# A minibinder for the cysteine site of a DJ-1/PfpI domain protein

A cysteine in a loop marks the binding site on this target, a DJ-1/PfpI domain-containing protein from Acidobacteriota. The binder is a helical miniprotein of 68 residues. All structures and binding effects here are model predictions, and experiments might show otherwise.

Target sequence, possibly one domain of the protein: MTKPLDGLKVLFIVAPKKFRDEELLAPKAAVEAAGGTAVLASTEEGEAEGMLGAKVSVVAVHEVRPTEMAGAVVVGGAGAPGHLWDHGLVHKTLRMIAHDNKPIGALCLSTAVLAKAGLLEGKKATVFVTPDSLKALKEAGAKYEKRPVVVDGLVVTADGPSSAEAFGNIFVQVLAQSRPVRPRG

Starting binder: MSKKDKEKLKEAIKFLKEFFKKHGLDKGFDSDLLDDFSLADAQFALEAPMEMYPKYKDEVEKALKKVR

This is the structural model for those sequences.
Amino acid sequence: MTKPLDGLKVLFIVAPKKFRDEELLAPKAAVEAAGGTAVLASTEEGEAEGMLGAKVSVVAVHEVRPTEMAGAVVVGGAGAPGHLWDHGLVHKTLRMIAHDNKPIGALCLSTAVLAKAGLLEGKKATVFVTPDSLKALKEAGAKYEKRPVVVDGLVVTADGPSSAEAFGNIFVQVLAQSRPVRPRG
Amino acid sequence: MSKKDKEKLKEAIKFLKEFFKKHGLDKGFDSDLLDDFSLADAQFALEAPMEMYPKYKDEVEKALKKVR
Repeated sequence: MTKPLDGLKVLFIVAPKKFRDEELLAPKAAVEAAGGTAVLASTEEGEAEGMLGAKVSVVAVHEVRPTEMAGAVVVGGAGAPGHLWDHGLVHKTLRMIAHDNKPIGALCLSTAVLAKAGLLEGKKATVFVTPDSLKALKEAGAKYEKRPVVVDGLVVTADGPSSAEAFGNIFVQVLAQSRPVRPRG
Repeated sequence: MSKKDKEKLKEAIKFLKEFFKKHGLDKGFDSDLLDDFSLADAQFALEAPMEMYPKYKDEVEKALKKVR
């Protein structure tokens, strides 16, 4: 039986420290259950550690080939502002994927990464609410919505860890619906 | 949610509103959006300022201990 994401790679970008565990683990599990392959990246290769103690092996973002990814997710957590919000290569990687008409998503504080990368202009989005995260959305021209998960076209955002499971399920649906003509073989 | 957890949540939200205002971090911010935080949201919101604003770390850590 062919699964919806069979053969697809999905990029998950996490902070090297203090990413939010649920916001990686739940969407990753949803992608894998749907037959996709998770590619985990951070600002440097090695082991990333979550706020609740999860440890995951990551490649550096510069090692990722964006054209090989079917979509990307930026995981939140307390480490996102310091490590991800202003990271130029992370922004570039996300822009390449989004401009190739592939789904992009973010959870929690990491919606600000999409905003700062210029990917939320005119888009409805949600975020974990702080003055700085909302300012990032406003400055990017995003339309903040107070909801657990917001979908606007190929952009999916969630407001925090309690919405991580719903985010994952929805992002898988968006990925599956956005598939190009399936390759032969 | 226990009665004690509800009290911790109210104190955390009050602290966050005052913290952002006190330090000039709230320009253009509708702090009423914080009123819908769960206790977990409030605890997380206290952890992020320790990373973003290290000069206020002691003030924030004291508040976080009351909410945990």

At the start, Phe44 on binder helix 3 occupies a pocket lined by target Met51, Gly77, Ala78, Cys108, Leu109 and Phe128. Binder Phe20, Phe29, Leu33 and Phe37 cover a neighbouring, largely nonpolar stretch running from target Phe128 to Leu134. Salt bridges join binder Asp36 to target Lys146 and binder Glu51 to target Lys18.

Every swap is in the binder. Each mutant is built from and compared with the working design, meaning the best one so far.

## The cysteine pocket and its surroundings

Mutant 1 combines Leu25Phe, Asp36Ser and Phe44Trp, and predicted affinity decreases sharply. The binder can no longer be placed reliably on the target, so only the old contacts offer clues. Tryptophan may be too bulky for the pocket, and serine on helix 2 cannot keep the salt bridge to target Lys146. The loop residue Leu25 only grazes target Pro131 before the swap. No single change can be blamed, and none is kept.

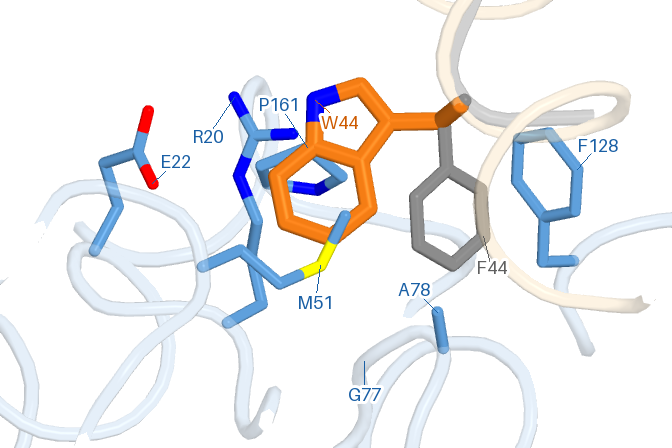
Phe44Trp laid onto the earlier design's pose near target Arg20, Met51, Ala78 and Phe128, with the old side chain gray, the new one orange and target residues blue. Only one of the repeated predictions is pictured each time, with dashes for its possible hydrogen bonds; a bond that most other predictions lack is treated as absent in the text.

With the loop swaps Leu25Met and Phe29Tyr, mutant 2 underperforms in silico. Met25 makes fuller contact with target Pro131, while Tyr29 keeps target Val129, Pro131 and Leu134 but loses Thr130. Elsewhere, binder Phe37 leaves target Val129, and binder Tyr53 settles against target Asp132. The added hydroxyl may shift the ring on this nonpolar surface, though the methionine could also be responsible. The starting sequence stays.

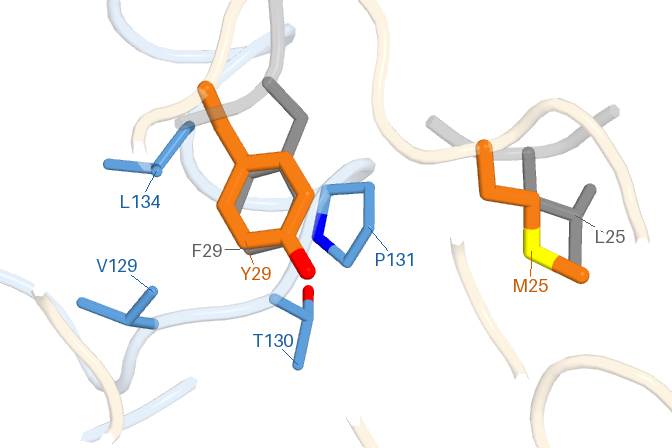
Phe29Tyr and Leu25Met beside target Val129, Thr130, Pro131 and Leu134.

Mutant 3 carries Leu25Val, Phe44Tyr and Met52Phe, which together are predicted to be very harmful. No dependable bound structure emerges. Tyrosine would bring a hydroxyl into the pocket, which is costly if it is buried without a partner. On the same helix, a rigid ring may fit poorly where flexible Met52 lies against target Pro81, Trp85 and Asp132. Both explanations are inferences, and the set is dropped.

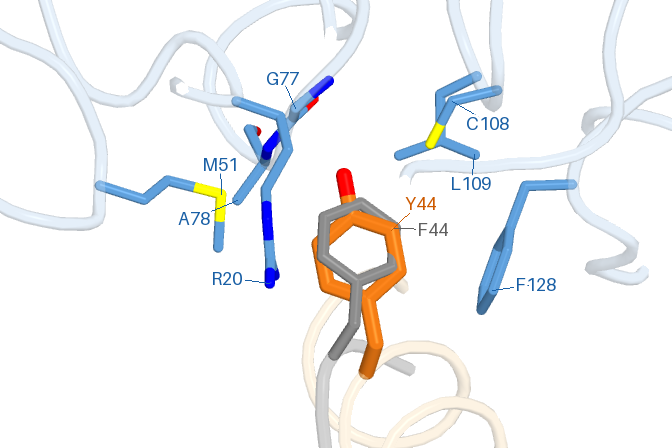
Phe44Tyr among target Arg20, Met51, Cys108, Leu109 and Phe128.

Phe44Ser and Glu47Phe make up mutant 4, whose predicted binding is much weaker. Ser44 forms a hydrogen bond to target Arg20 but gives up all the packing that the ring supplies. Phe47 rests on target Met51, as the glutamate does. Emptying the pocket is the likelier cause, since a hydrogen bond seldom repays the loss of so much buried nonpolar surface. Neither swap goes forward.

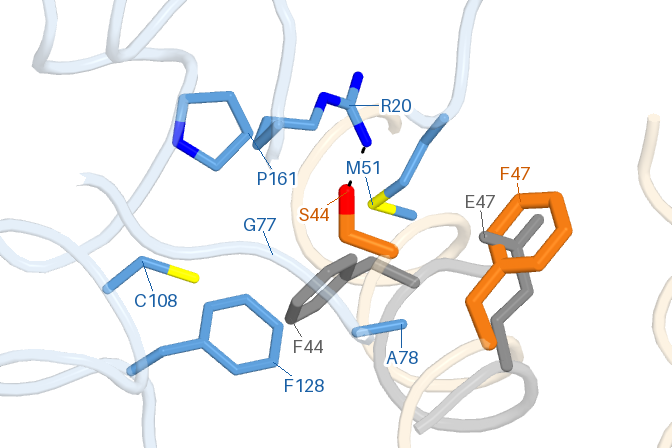
Phe44Ser and Glu47Phe with target Arg20, Met51, Ala78, Cys108 and Phe128.

Mutant 5, Asp41Met alone, is expected to reduce affinity greatly. In the working design, Asp41 of helix 3 leans on target Phe128, whereas the mutant's position on the target is uncertain. Methionine usually suits an aromatic neighbour, so the contact does not explain the loss. Aspartate might help stabilize the early part of its helix, and it stays.

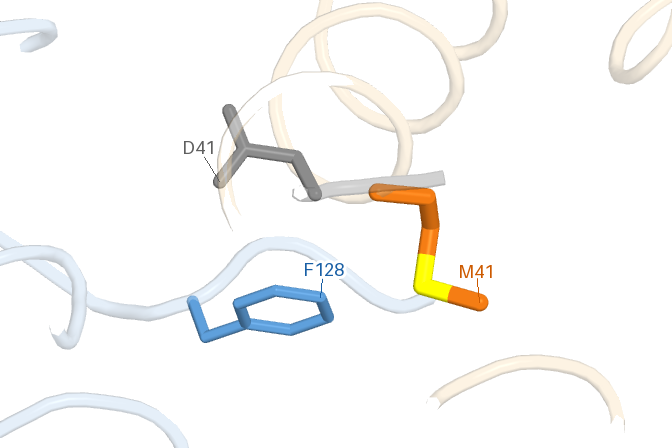
Asp41Met next to target Phe128.

## Helices 1 and 4 at the periphery

Lys65Glu, in mutant 6, leaves predicted affinity about the same. This helix 4 position has no lasting contact with the target as either lysine or glutamate, which probably explains why it tolerates a charge reversal. The working design keeps Lys65.

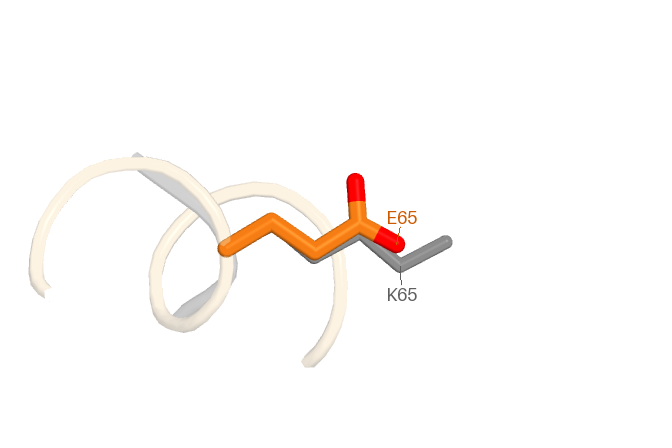
Lys65Glu, with no target residue close enough to draw.

Mutant 7 makes the swap Glu11Leu, which is predicted to be harmless but of no clear benefit. Neither side chain engages the target steadily from this spot on helix 1, so the added nonpolar surface appears to have nothing on the target to cover. The swap is not adopted.

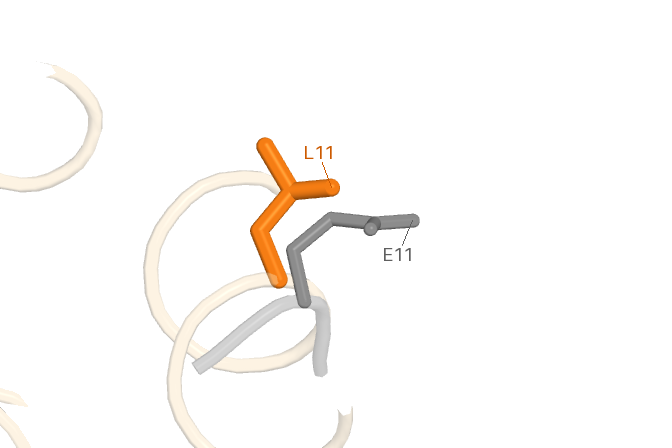
Glu11Leu, with no target residue within drawing range.

In mutant 8, Lys4Glu and Phe20Tyr arrive together, and predicted affinity increases. Both lie on helix 1. Residue 4 has no steady target contact before or after, and Tyr20 sits against target Pro131 just as phenylalanine does. Aromatic rings pair well with proline, and a hydroxyl at the rim could remain in water, but the unchanged contacts do not reveal which swap helps. Both enter the working design.

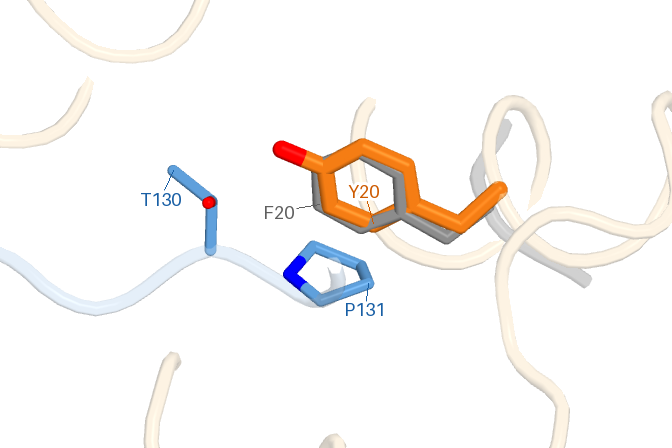
Phe20Tyr beside target Thr130 and Pro131.

## The Val129 stretch and neighbouring helix 3

Mutant 9 brings Leu33Asp, Asp41Trp and Phe44Tyr, and it underperforms by a wide margin in silico. Its modelled complex is too uncertain to read. Leu33 on helix 2 normally meets target Val129, Tyr144 and Lys146, and aspartate would replace that greasy contact with a short, charged group. Positions 41 and 44 also feature in earlier large losses, so any of the swaps could contribute. All are discarded.

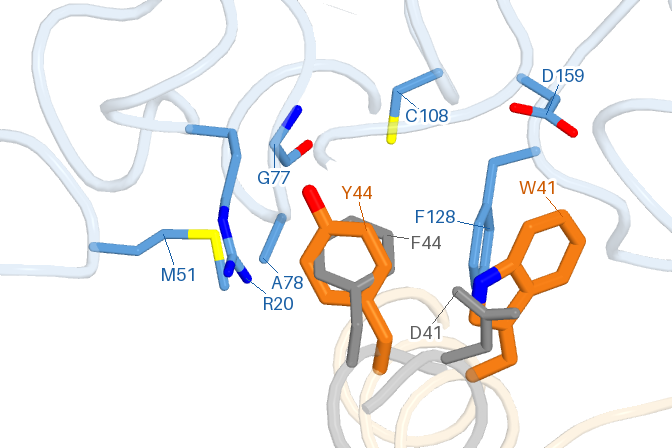
Phe44Tyr and Asp41Trp near target Arg20, Met51, Cys108, Phe128 and Asp159.

Predicted binding for mutant 10, Phe29His with Leu33Arg, is far weaker. No trustworthy binding arrangement is found. Both original side chains help cover target Val129, and both replacements are much more polar. Arginine would also bring positive charge toward target Lys146. Loss of the nonpolar cover is a plausible cause, and the working design is unchanged.

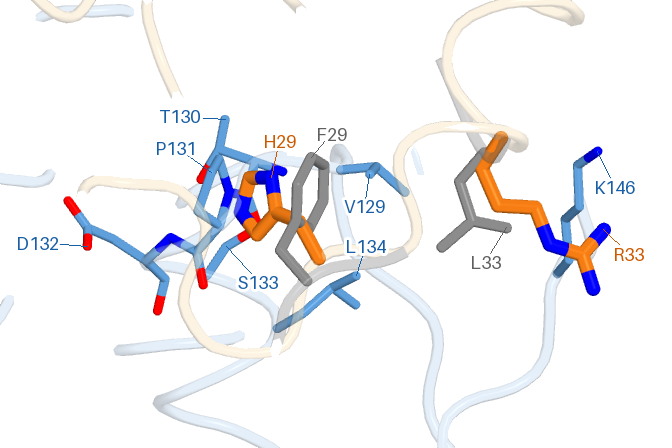
Phe29His and Leu33Arg laid onto the earlier design's pose, with target Val129, Pro131, Leu134 and Lys146.

Mutant 11 contains only Phe29Leu, a swap predicted to be harmful. Phenylalanine spans target Val129, Thr130, Pro131 and Leu134, whereas leucine reaches just Pro131. Being hydrophobic seems insufficient here, as the surface apparently calls for the breadth of a flat ring. Phe29 remains.

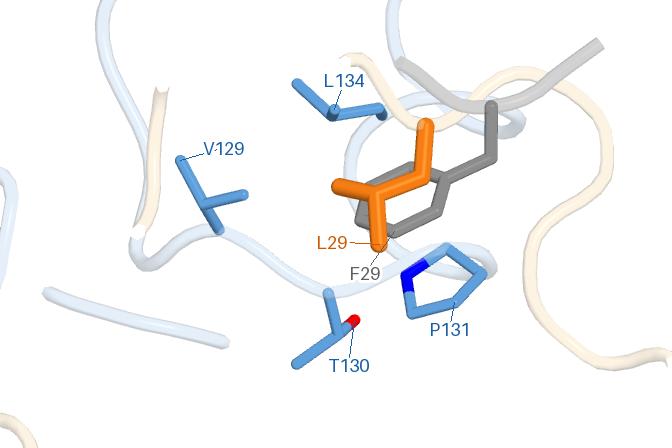
Phe29Leu with target Val129, Thr130, Pro131 and Leu134.

Phe29Tyr, Phe44Asn and Glu51Met, combined in mutant 12, are expected to reduce affinity severely. The new contacts cannot be assigned with confidence. Asparagine would leave a small polar group in the pocket, much as serine does in mutant 4. Methionine cannot preserve the salt bridge from binder Glu51 to target Lys18, and Tyr29 repeats a swap from mutant 2. Their shares of the loss are unknown, and none is retained.

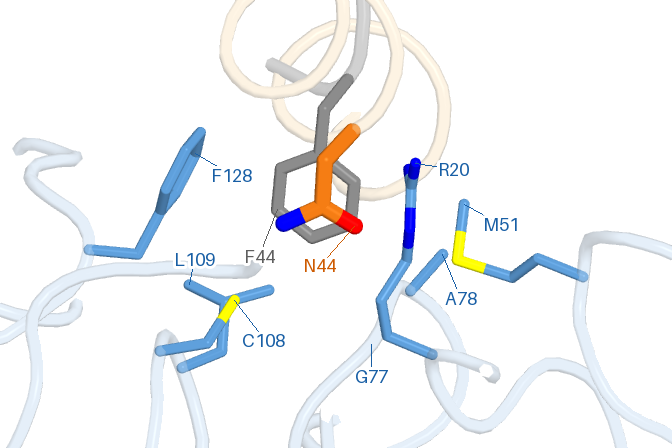
Phe44Asn among target Arg20, Met51, Cys108, Leu109 and Phe128.

Mutant 13 groups Ile13Val, Glu47Leu and Asp58Glu, and it performs on a par with the working design in silico. Positions 13 and 58, on helices 1 and 4, take conservative swaps and make no persistent target contact. On helix 3, Glu47 lies against target Met51, while leucine only brushes Met51 and Ala78. The glutamate's contact seems to matter little in this setting, unless the other swaps offset its loss. The working design stands.

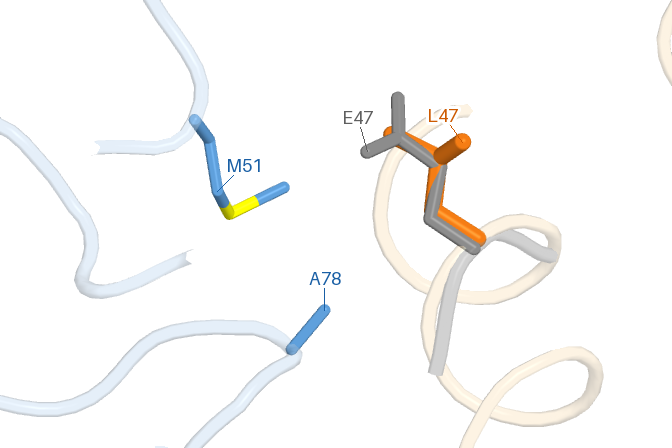
Glu47Leu near target Met51 and Ala78.

With Leu33Val, mutant 14, predicted affinity decreases. Valine still touches target Val129 but falls short of Tyr144 and Lys146. Since both side chains are nonpolar, reach is the likely difference, although valine is also less comfortable in a helix. Leu33 is kept.

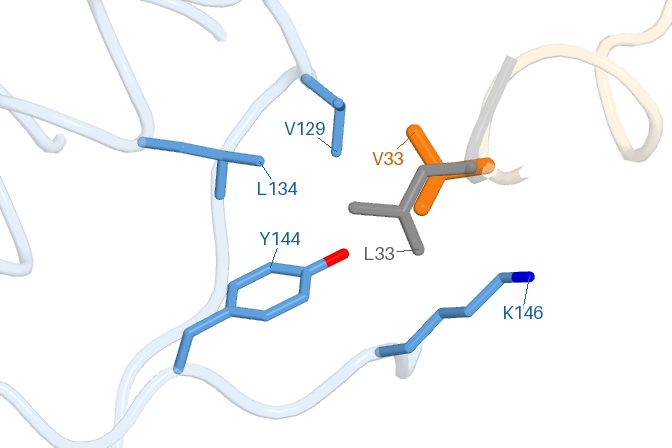
Leu33Val with target Val129, Leu134, Tyr144 and Lys146.

## The pocket and the Lys18 rim

Mutant 15 makes the single swap Phe44Ile and outperforms the working design in silico. Isoleucine keeps target Met51, Cys108 and Phe128, releases Gly77, Ala78 and Leu109, and picks up Arg20 and Pro161. Further along helix 3, binder Glu47 gains a salt bridge to target Lys18, and binder Ala48 meets target Ala78. Meanwhile, binder Phe29, Asp36 and Glu51 lose their packing against target Val129, Lys146 and Ala78, respectively.

A smaller side chain that is still nonpolar may let the helix settle differently while keeping the pocket occupied, which serine and asparagine are poorly suited to do. Ile44 joins the working design.

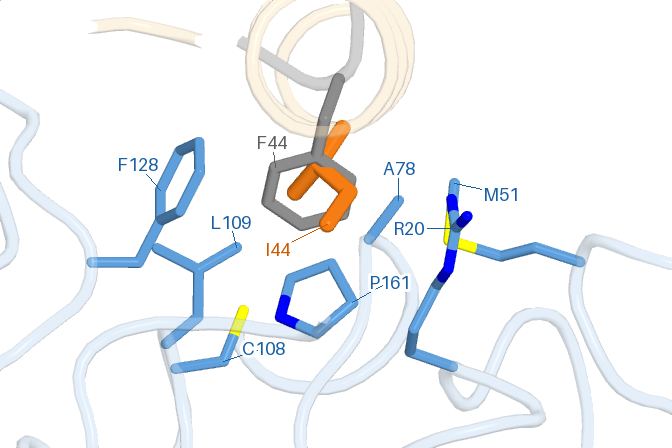
Phe44Ile among target Arg20, Met51, Cys108, Phe128 and Pro161.

Glu47Leu returns by itself in mutant 16, and predicted binding is weaker. With Ile44 in place, Glu47 contacts target Lys18, Met51 and Ala78 and pairs its charge with the lysine. Leucine holds on to Ala78 alone. The contrast with mutant 13, where this glutamate has no salt bridge to lose, suggests that the cost of a swap depends on how its neighbours seat the helix. Glu47 stays.

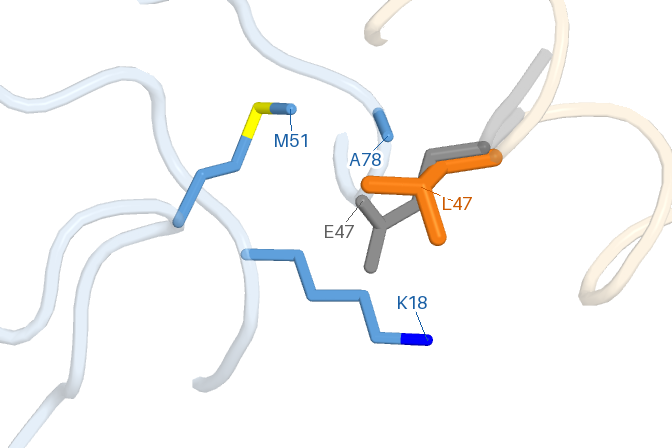
Glu47Leu beside target Lys18, Met51 and Ala78.

Mutant 17 pairs Gln43Leu with Glu47Met on helix 3 and is expected to reduce affinity. Gln43 only skims target Arg20 and Met51, and leucine makes firmer contact with Met51. Met47 still lies along target Lys18 and Met51, but the salt bridge and the Ala78 contact disappear. Extra nonpolar contact apparently does not make up for them, which agrees with mutant 16, though Leu43 is not tested alone. Neither swap is kept.

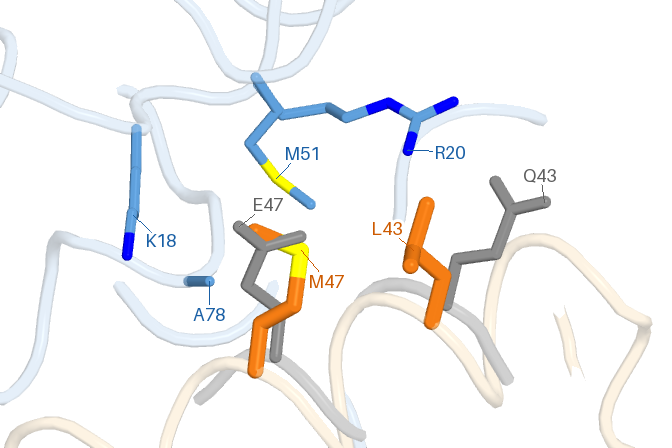
Glu47Met and Gln43Leu with target Lys18, Arg20, Met51 and Ala78.

Asp32Glu, Ile44Phe and Pro49Ala form mutant 18, whose predicted binding is stronger. Phe44 resumes its original pocket contacts, and binder Phe29, Asp36 and Glu51 regain their packing against target Val129, Lys146 and Ala78. Binder Glu47 loses its salt bridge to target Lys18. Position 32 on helix 2 and position 49 on helix 3 have no stable target contact in either form.

This does not show that phenylalanine beats isoleucine, since the isolated comparison in mutant 15 points the other way. The sequence differs from mutant 8 only by Asp32Glu and Pro49Ala, which suggests that one or both help. Alanine restores a backbone NH that proline lacks and may steady helix 3. All three swaps are carried forward.

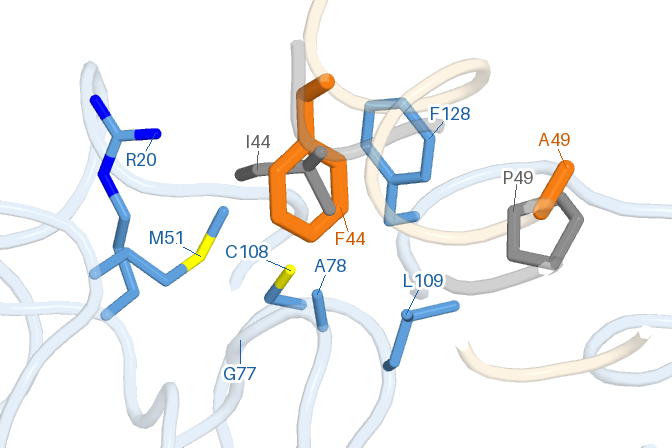
Ile44Phe and Pro49Ala with target Met51, Gly77, Ala78, Cys108, Leu109 and Phe128.

## The whole interface

Mutant 18 is the best design overall, with a confidently modelled interface and much stronger predicted binding than the start. Its net swaps are Lys4Glu, Phe20Tyr, Asp32Glu and Pro49Ala, and of these residues only Tyr20 steadily touches the target.

Final binder: MSKEDKEKLKEAIKFLKEFYKKHGLDKGFDSELLDDFSLADAQFALEAAMEMYPKYKDEVEKALKKVR

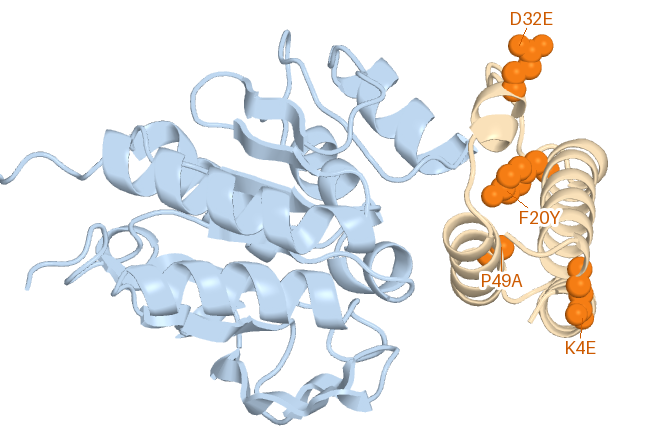
The final complex, with the target pale blue, the binder pale orange and the side chains that differ from the start as orange spheres.

The predictions favor a nonpolar side chain, phenylalanine or isoleucine, at binder position 44, against target Met51, Cys108 and Phe128. Along the target's Val129 stretch, they favor a broad phenylalanine at binder position 29 and the reach of leucine at 33, with aromatic rings at 20 and 37 completing the cover. Aspartate is preferred at 41, for reasons the contacts leave open, and glutamate at 47 when it can pair with target Lys18.

The best models also retain binder Asp36 and Glu51 opposite the target's lysines, Met52 against target Pro81 and Trp85, and the hydrogen bond from Tyr53 to target Asp132, although none is tested singly.

The predictions argue against shrinking positions 29 and 33 and against methionine at 41. On the less direct evidence of combined swaps, they also discourage polar residues at 29 and 33, and either a small polar side chain or anything larger than phenylalanine at 44.